Researcher: The target is a JmjC domain-containing protein, possibly a single domain of it: MKQIEMQTDGFYRIIPMKEFRRTPGVEFHIMTKDTIPRIDGVDRVIHETDALSPGSIGDIARPWYMHRHQDDNLLVLSGKRTVDIYHRPTKQMLSFEATRDEIKMNGETVYSEPAILVWPRGVFHRIKSGKEGSASLNLATRYEGFDIKTNFSIYDLNIETGEYREIRRGDLDQR

The starting minibinder is: MEFASKDEAYERLYAELREIYARQGLTLTIASGIASENKFGFMKATAKSMAKSASPEEQRELEEIFDFLRR

Predicted starting complex, target first:
């Protein structure tokens, strides 16, 4: 059974998680089968207070990630993540806030239960965590051409024109 | 603008937003069964994000639909 979702094709998806069990002190949600076509990587991502991802580079305070061959499926487990996304073909930007129990889009609550926030390959994104930091899993879907050395390359992006350039190759920050 | 129900107003709002997005090459999808508060929030946020792409007439119609939904 396909889960109910909200989306703009090519830009983002919001995938509700299904409540599976609730007993005293325990809350248990599951992802319905086939809502993420394939999980090729699982990243555990911990942000400290007010963390920026990516961080500043030179005089560029808030640069961007863009994955050419990976979709990101973000599940926030604690704290708050503010995720800016940008759809270059239409030059549209949205700002999401994701917690363990809520998704806001441009300040409006759009889902008030646990959900996964998704942006497909080609979508520019940048993240800021709140005062309490945050913890998440990223459930990556990877496509032909995926290269770990450049997947996390960092870009300067002009949101008015859509012009962008790589300002730091991803593997420079990898071990 | 008057509707027989809030559900009818949401269907009209959804149809209008989808049409505006389709002109930009985007497909908006909202599944049935979403709670009314979340549906309102999503539709409001969506309408704001595309305000520059809506004609003056479309903006007026959207505002009228939202006014009905707030009743």
């Amino acid at each position: 059974m396909k889960q109910i979702e909200m989306q703009t094709d090519g830009f983002y998806r919001i995938i509700p998680m299904k409540e599976f069990r609730r007993t005293p002190g325990v809350e248990f949600h599951i992802m319905t089968k086939d809502t993420i076509p394939r999980i090729d990587g699982v990243d555990r991502v911990i942000h400290e207070t007010d963390a920026l991802s990516p961080g500043s580079i030179g005089d560029i305070a808030r640069p961007w990630y863009m994955h050419r061959h990976q979709d990101d499926n973000l599940l926030v487990l604690s704290g708050k993540r503010t995720v800016d996304i940008y759809h270059r073909p239409t030059k549209q930007m949205l700002s999401f806030e994701a917690t363990r129990d809520e998704i806001k889009m441009n300040g409006e609550t759009v889902y008030s239960e646990p959900a996964i926030l998704v942006w497909p390959r080609g979508v520019f994104h940048r993240i800021k965590s709140g005062k309490e930091g945050s913890a998440s899993l990223n459930l990556a879907t990877r496509y032909e051409g995926f290269d770990i050395k450049t997947n996390f390359s960092i870009y300067d992006l002009n949101i008015e024109t859509g012009e962008y350039r790589e300002i730091r190759r991803g593997d420079l920050d990898q071990r | 603008m008057e509707f027989a129900s809030k559900d009818e107003a949401y269907e009209r709002l959804y149809a209008e937003l989808r049409e505006i997005y389709a002109r930009q090459g985007l497909t908006l999808t909202i599944a049935s069964g979403i709670a009314s508060e979340n549906k309102f929030g999503f539709m409001k946020a969506t309408a704001k994000s595309m305000a520059k792409s809506a004609s003056p007439e479309e903006q007026r119609e959207l505002e009228e639909i939202f006014d009905f939904l707030r009743r």

Modeller: All structures and binding changes here are computed predictions, not experimental observations.

Researcher: The first round changes the binder's loop residue Leu26 to Met, along with Glu37 to Arg, Asn38 to Phe and Ala45 to Asp in its second helix. What happens?

Modeller: Computed binding goes down sharply, so the starting design stays. Originally, Leu26 rests against the target's Thr8 and Thr90, Asn38 against its Val110 and Tyr111, and Ala45 against its Met105 and Glu108. The variant cannot be placed reliably. Asp45 might repel target Glu108, but no single replacement can be blamed.

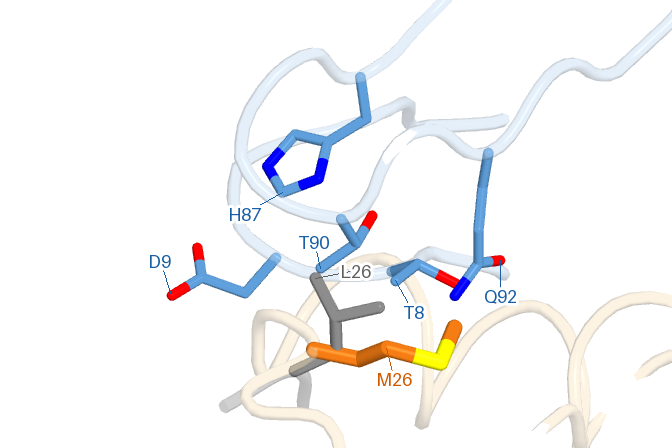
Leu26 to Met, overlaid on the earlier pose near target Thr8, Thr90 and Gln92, with the old side chain gray, the new one orange and target residues blue. Throughout, dashed lines are the polar contacts of just the one model drawn; a bond that most other predictions lack is treated as absent in the text.

Researcher: What about Ile20 to Val, in the binder's first helix?

Modeller: It ranks about the same and is not kept. Neither side chain holds a contact with the target, which may be why trimming one carbon matters little.

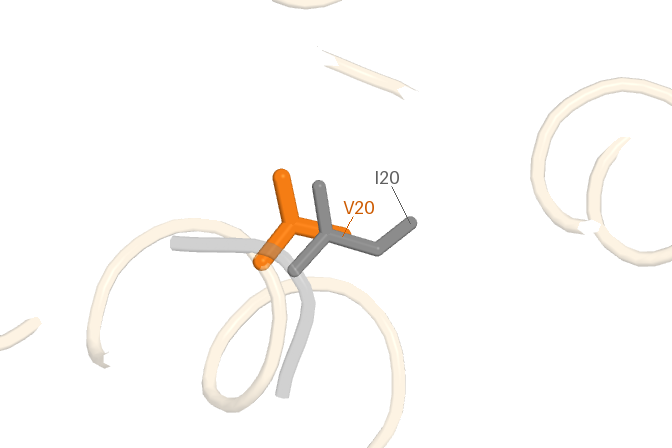
Ile20 to Val, with no target residue close enough to show.

Researcher: Next come Gln24 to Gly in the first helix, Thr27 to Gln and Ser32 to Phe in loops, and Asn38 to Leu.

Modeller: That combination ranks far worse and is dropped. In the starting design, Gln24 hydrogen-bonds to target Gln92, and the Thr27 backbone pairs with that of target Asp9. Glycine cannot make a side-chain bond, but with several replacements and no dependable bound structure, the cause stays open.

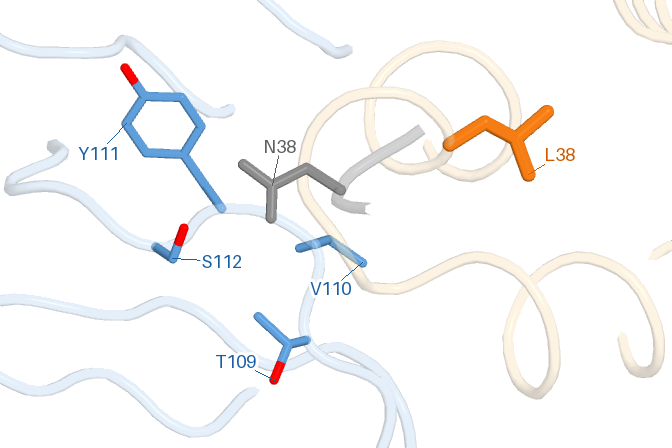
Asn38 to Leu, overlaid on the earlier pose near target Val110, Tyr111 and Ser112.

Researcher: And Leu13 to Ala in the first helix, Ser32 to Pro in the loop, plus Glu37 to Lys and Thr46 to Val in the second helix?

Modeller: Predicted affinity rises, making this the best design so far. Glu37 only grazes target Thr109, whereas Lys37 hydrogen-bonds to target Ser112. Binder Asn38 gains a bond to that serine's backbone while leaving target Val110. Pro32 brushes target Gln3, Val46 keeps threonine's faint contact with target Tyr12 and Met105, and position 13 stays unengaged. The new bonds may help, though no replacement is isolated.

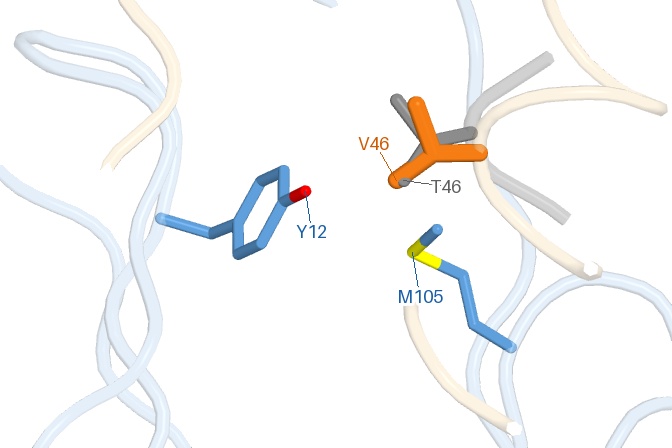
Thr46 to Val, beside target Tyr12 and Met105.

Researcher: With those four carried forward, what does Tyr21 to Gln do in the first helix?

Modeller: It ranks better and is kept too. Tyr21 lies against target Thr8 in the starting design, but has no lasting contact after the previous round. Gln21 hydrogen-bonds to Thr8, so a flexible amide seems to suit this small polar partner. Elsewhere, binder Phe42 reaches target Ile14, and binder Lys48 trades its salt bridge with target Glu108 for a bond to the target's Asn106 backbone.

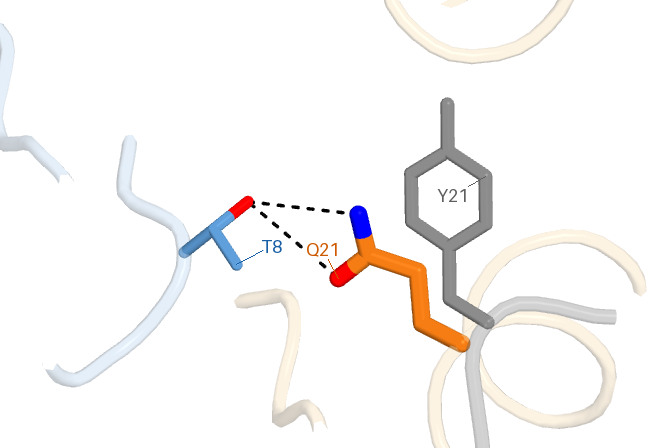
Tyr21 to Gln, beside target Thr8.

Researcher: How does Leu28 to Tyr fare, in the binder's strand?

Modeller: Predicted affinity falls steeply. Leu28 only skims target Gln7 and Thr8, and the variant has no trustworthy placement. Its neighbours Thr27 and Thr29 pair with the target's backbone, so a bulky ring might disturb that alignment.

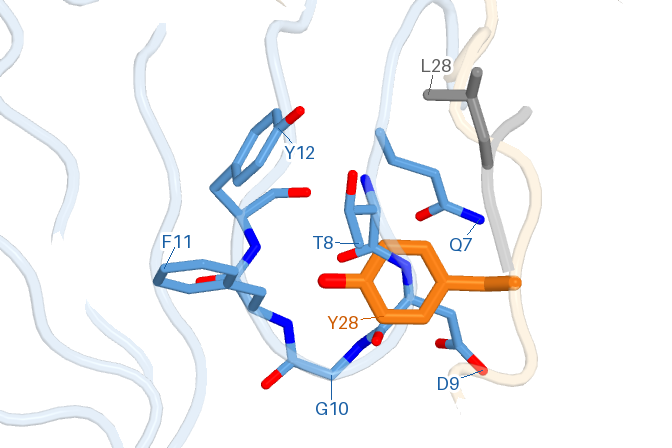
Leu28 to Tyr, overlaid on the earlier pose near target Gln7, Thr8 and Tyr12.

Researcher: And Phe42 to Tyr, in the second helix?

Modeller: This ranks far worse. Phe42 nestles among target Met6, Tyr12, Ile14 and Val110. Tyrosine exchanges Ile14 for target Met105 and adds a hydrogen bond to Tyr12. Burying a hydroxyl in this largely nonpolar patch probably costs more than the bond returns.

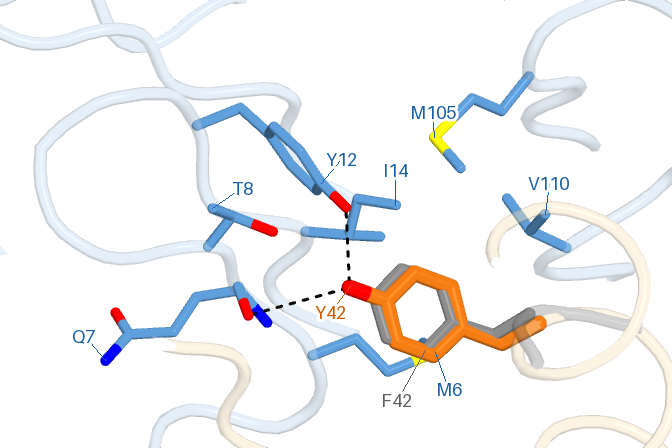
Phe42 to Tyr, among target Met6, Tyr12, Ile14, Met105 and Val110.

Researcher: What comes of Asn38 to Asp on its own?

Modeller: Computed binding is essentially unchanged, and Asn38 stays. Both residues lie against target Tyr111 and hydrogen-bond to the backbone and side chain of target Ser112. A short hydrogen-bond acceptor appears sufficient, charged or not.

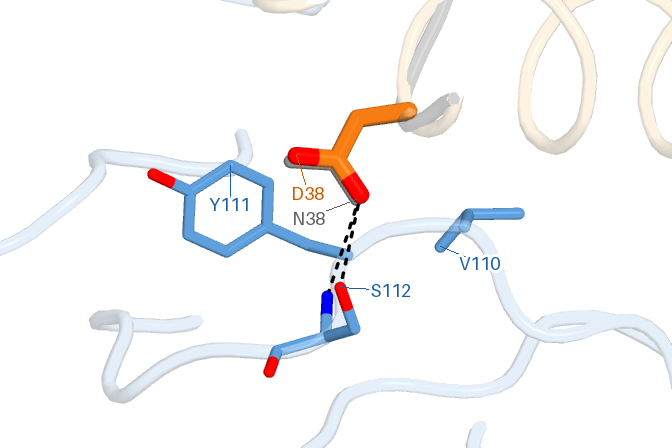
Asn38 to Asp, beside target Val110, Tyr111 and Ser112.

Researcher: The next round combines Ile30 to Val in the strand, Ile34 to Phe in the following loop, Asn38 to His and Ala45 to Leu.

Modeller: It ranks far below the best design so far. Val30 settles against target Met6, and Phe34 adds target Glu5 to isoleucine's Met6 contact. However, His38 shifts to target Val110, giving up Tyr111 and the Ser112 bonds, while Leu45 loses target Met105. Those losses may outweigh the gains, but the effects cannot be separated.

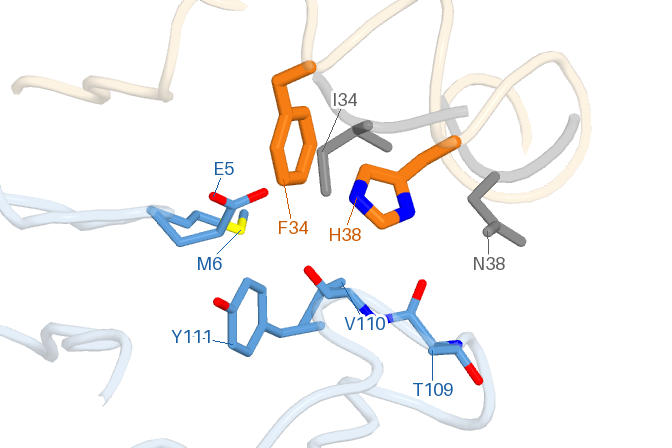
Asn38 to His and Ile34 to Phe, with the old binder overlaid on the new pose, near target Glu5, Met6, Val110 and Tyr111.

Researcher: What about Leu26 to Arg, in the loop before the strand?

Modeller: Computed binding goes down a long way. Arginine retains leucine's contacts with target Thr8 and Thr90, reaches target His87 and hydrogen-bonds to target Gln92. Yet binder Gln21 loses its bond to Thr8, and binder Lys48 its bond to target Asn106. The site may prefer a compact nonpolar group to a long charged one.

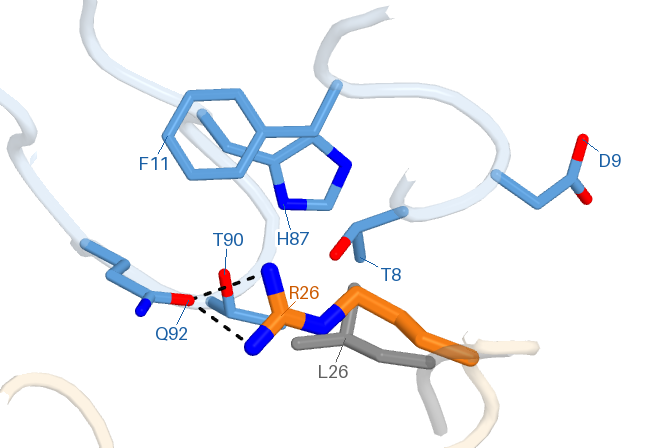
Leu26 to Arg, among target Thr8, His87, Thr90 and Gln92.

Researcher: And Pro32 to Arg, in the loop after the strand?

Modeller: It ranks worse. Neither residue engages the target consistently in this comparison, so direct contacts do not explain it. Proline's rigidity may help hold the loop's shape.

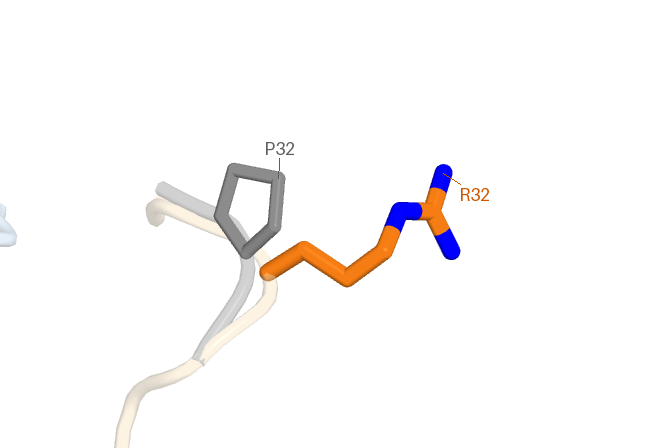
Pro32 to Arg, with no target residue near enough to draw.

Researcher: Back in the second helix, how does Asn38 to Arg do?

Modeller: Predicted affinity falls. Arginine forms salt bridges with target Glu5 and Glu113, lies along target Met6, Val110 and Tyr111, and bonds to the Val110 backbone. But the bonds to target Ser112 disappear, binder Thr29 loses its packing against target Gln7, and binder Phe42 loses target Ile14. Accommodating the long side chain may unsettle the wider fit.

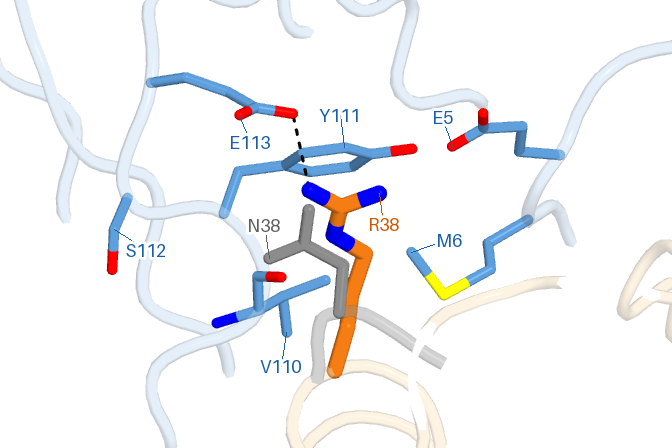
Asn38 to Arg, among target Glu5, Met6, Val110, Tyr111, Ser112 and Glu113.

Researcher: What does Leu28 to Glu do in the strand?

Modeller: The design ranks far worse. Leucine's light contact with target Gln7 and Thr8 gives way to an uncertain binding position. Since tyrosine also fares badly here, an aliphatic side chain may be needed to support the binder's own strand.

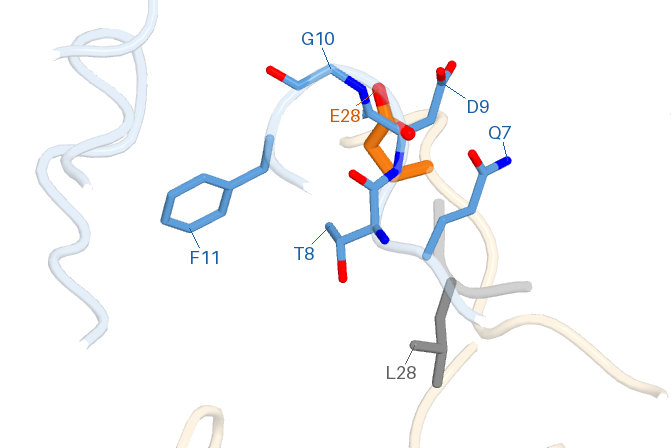
Leu28 to Glu, overlaid on the earlier pose near target Gln7, Thr8 and Asp9.

Researcher: And Leu26 to Tyr?

Modeller: There is a large fall in predicted affinity. Tyrosine keeps the target's Thr8 and Thr90, adds its Phe11 and His87, and hydrogen-bonds to its His87, Thr90 and Gln92. Those contacts alone do not explain the fall. As with arginine, crowding or the cost of stripping water from polar groups could be responsible.

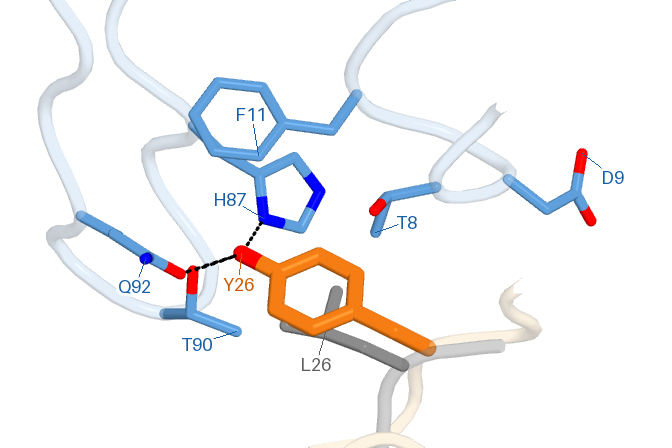
Leu26 to Tyr, among target Thr8, Phe11, His87, Thr90 and Gln92.

Researcher: How about Ser53 to Ala, farther along the second helix?

Modeller: Computed binding goes down markedly. Ser53 has no persistent target partner, yet the variant cannot be positioned with confidence. An effect on the binder's fold is possible, but the contacts offer no explanation.

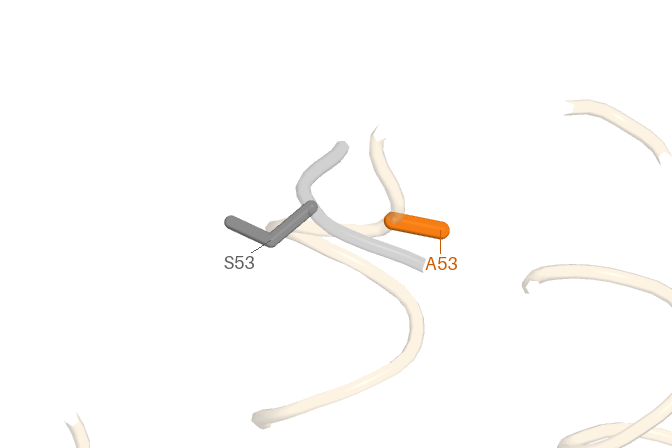
Ser53 to Ala, overlaid on the earlier pose, with no target residue close enough to show.

Researcher: What follows from Thr29 to Leu, in the strand?

Modeller: It ranks much worse. Both residues lie against target Gln7 and pair with its backbone, so the contacts leave this unexplained. Threonine branches close to the backbone, which generally favors strands, and leucine may hold that shape less well.

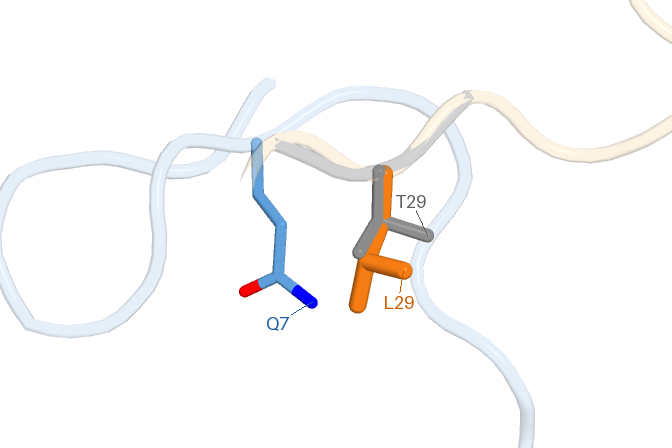
Thr29 to Leu, beside target Gln7.

Researcher: And Met50 to Asn, in the second helix?

Modeller: Computed binding goes up, and the replacement is kept. Met50 has no stable target contact, while Asn50 just brushes target Gln92. Binder Gln24 regains its hydrogen bond to Gln92, and binder Lys48 loses its bond to target Asn106. A smaller polar neighbour may help Gln24, although that bond also appears with Asn38 to Asp without any benefit.

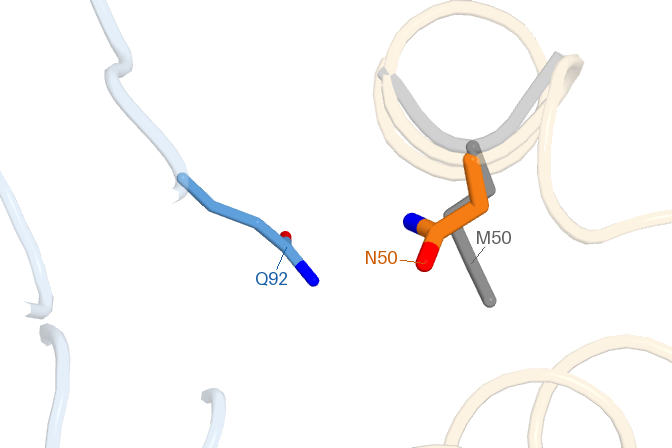
Met50 to Asn, near target Gln92.

Researcher: Which design is best overall?

Modeller: The one carrying Leu13 to Ala, Tyr21 to Gln, Ser32 to Pro, Glu37 to Lys, Thr46 to Val and Met50 to Asn. It ranks far better than the start and has a confidently predicted interface. Its sequence is: MEFASKDEAYERAYAELREIQARQGLTLTIAPGIASKNKFGFMKAVAKSNAKSASPEEQRELEEIFDFLRR

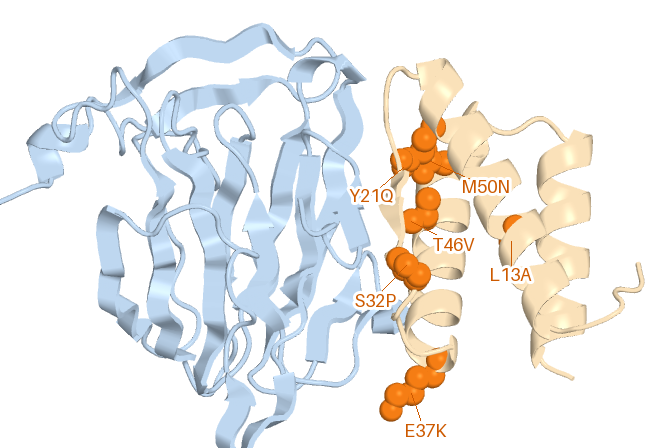
The whole final complex, with the target pale blue, the binder pale orange and side chains that differ from the start as orange spheres.

Researcher: So what does this target want from a binder?

Modeller: The predictions favor backbone pairing of binder Thr27, Thr29 and Ala31 with target Asp9, Gln7 and Glu5, respectively. Nonpolar side chains accompany it: Leu26 against target Thr8 and Thr90, Ile34 against target Glu5 and Met6, Ala45 against target Met105 and Glu108, and the plain aromatic ring of Phe42 among target Met6, Tyr12, Ile14 and Val110.

Around these, the favored design has polar partners. Gln21 and Gln24 bond to target Thr8 and Gln92, and a short Asn or Asp at binder position 38 bonds to target Ser112. Lys37 and Lys44 form salt bridges with target Glu113 and Glu108.

Within the binder, the predictions argue against Arg or Tyr at 26, Tyr or Glu at 28, Leu at 29, Arg at 38 and Tyr at 42, even where these add contacts. They also favor keeping Leu28, Pro32 and Ser53, although these have little or no contact with the target.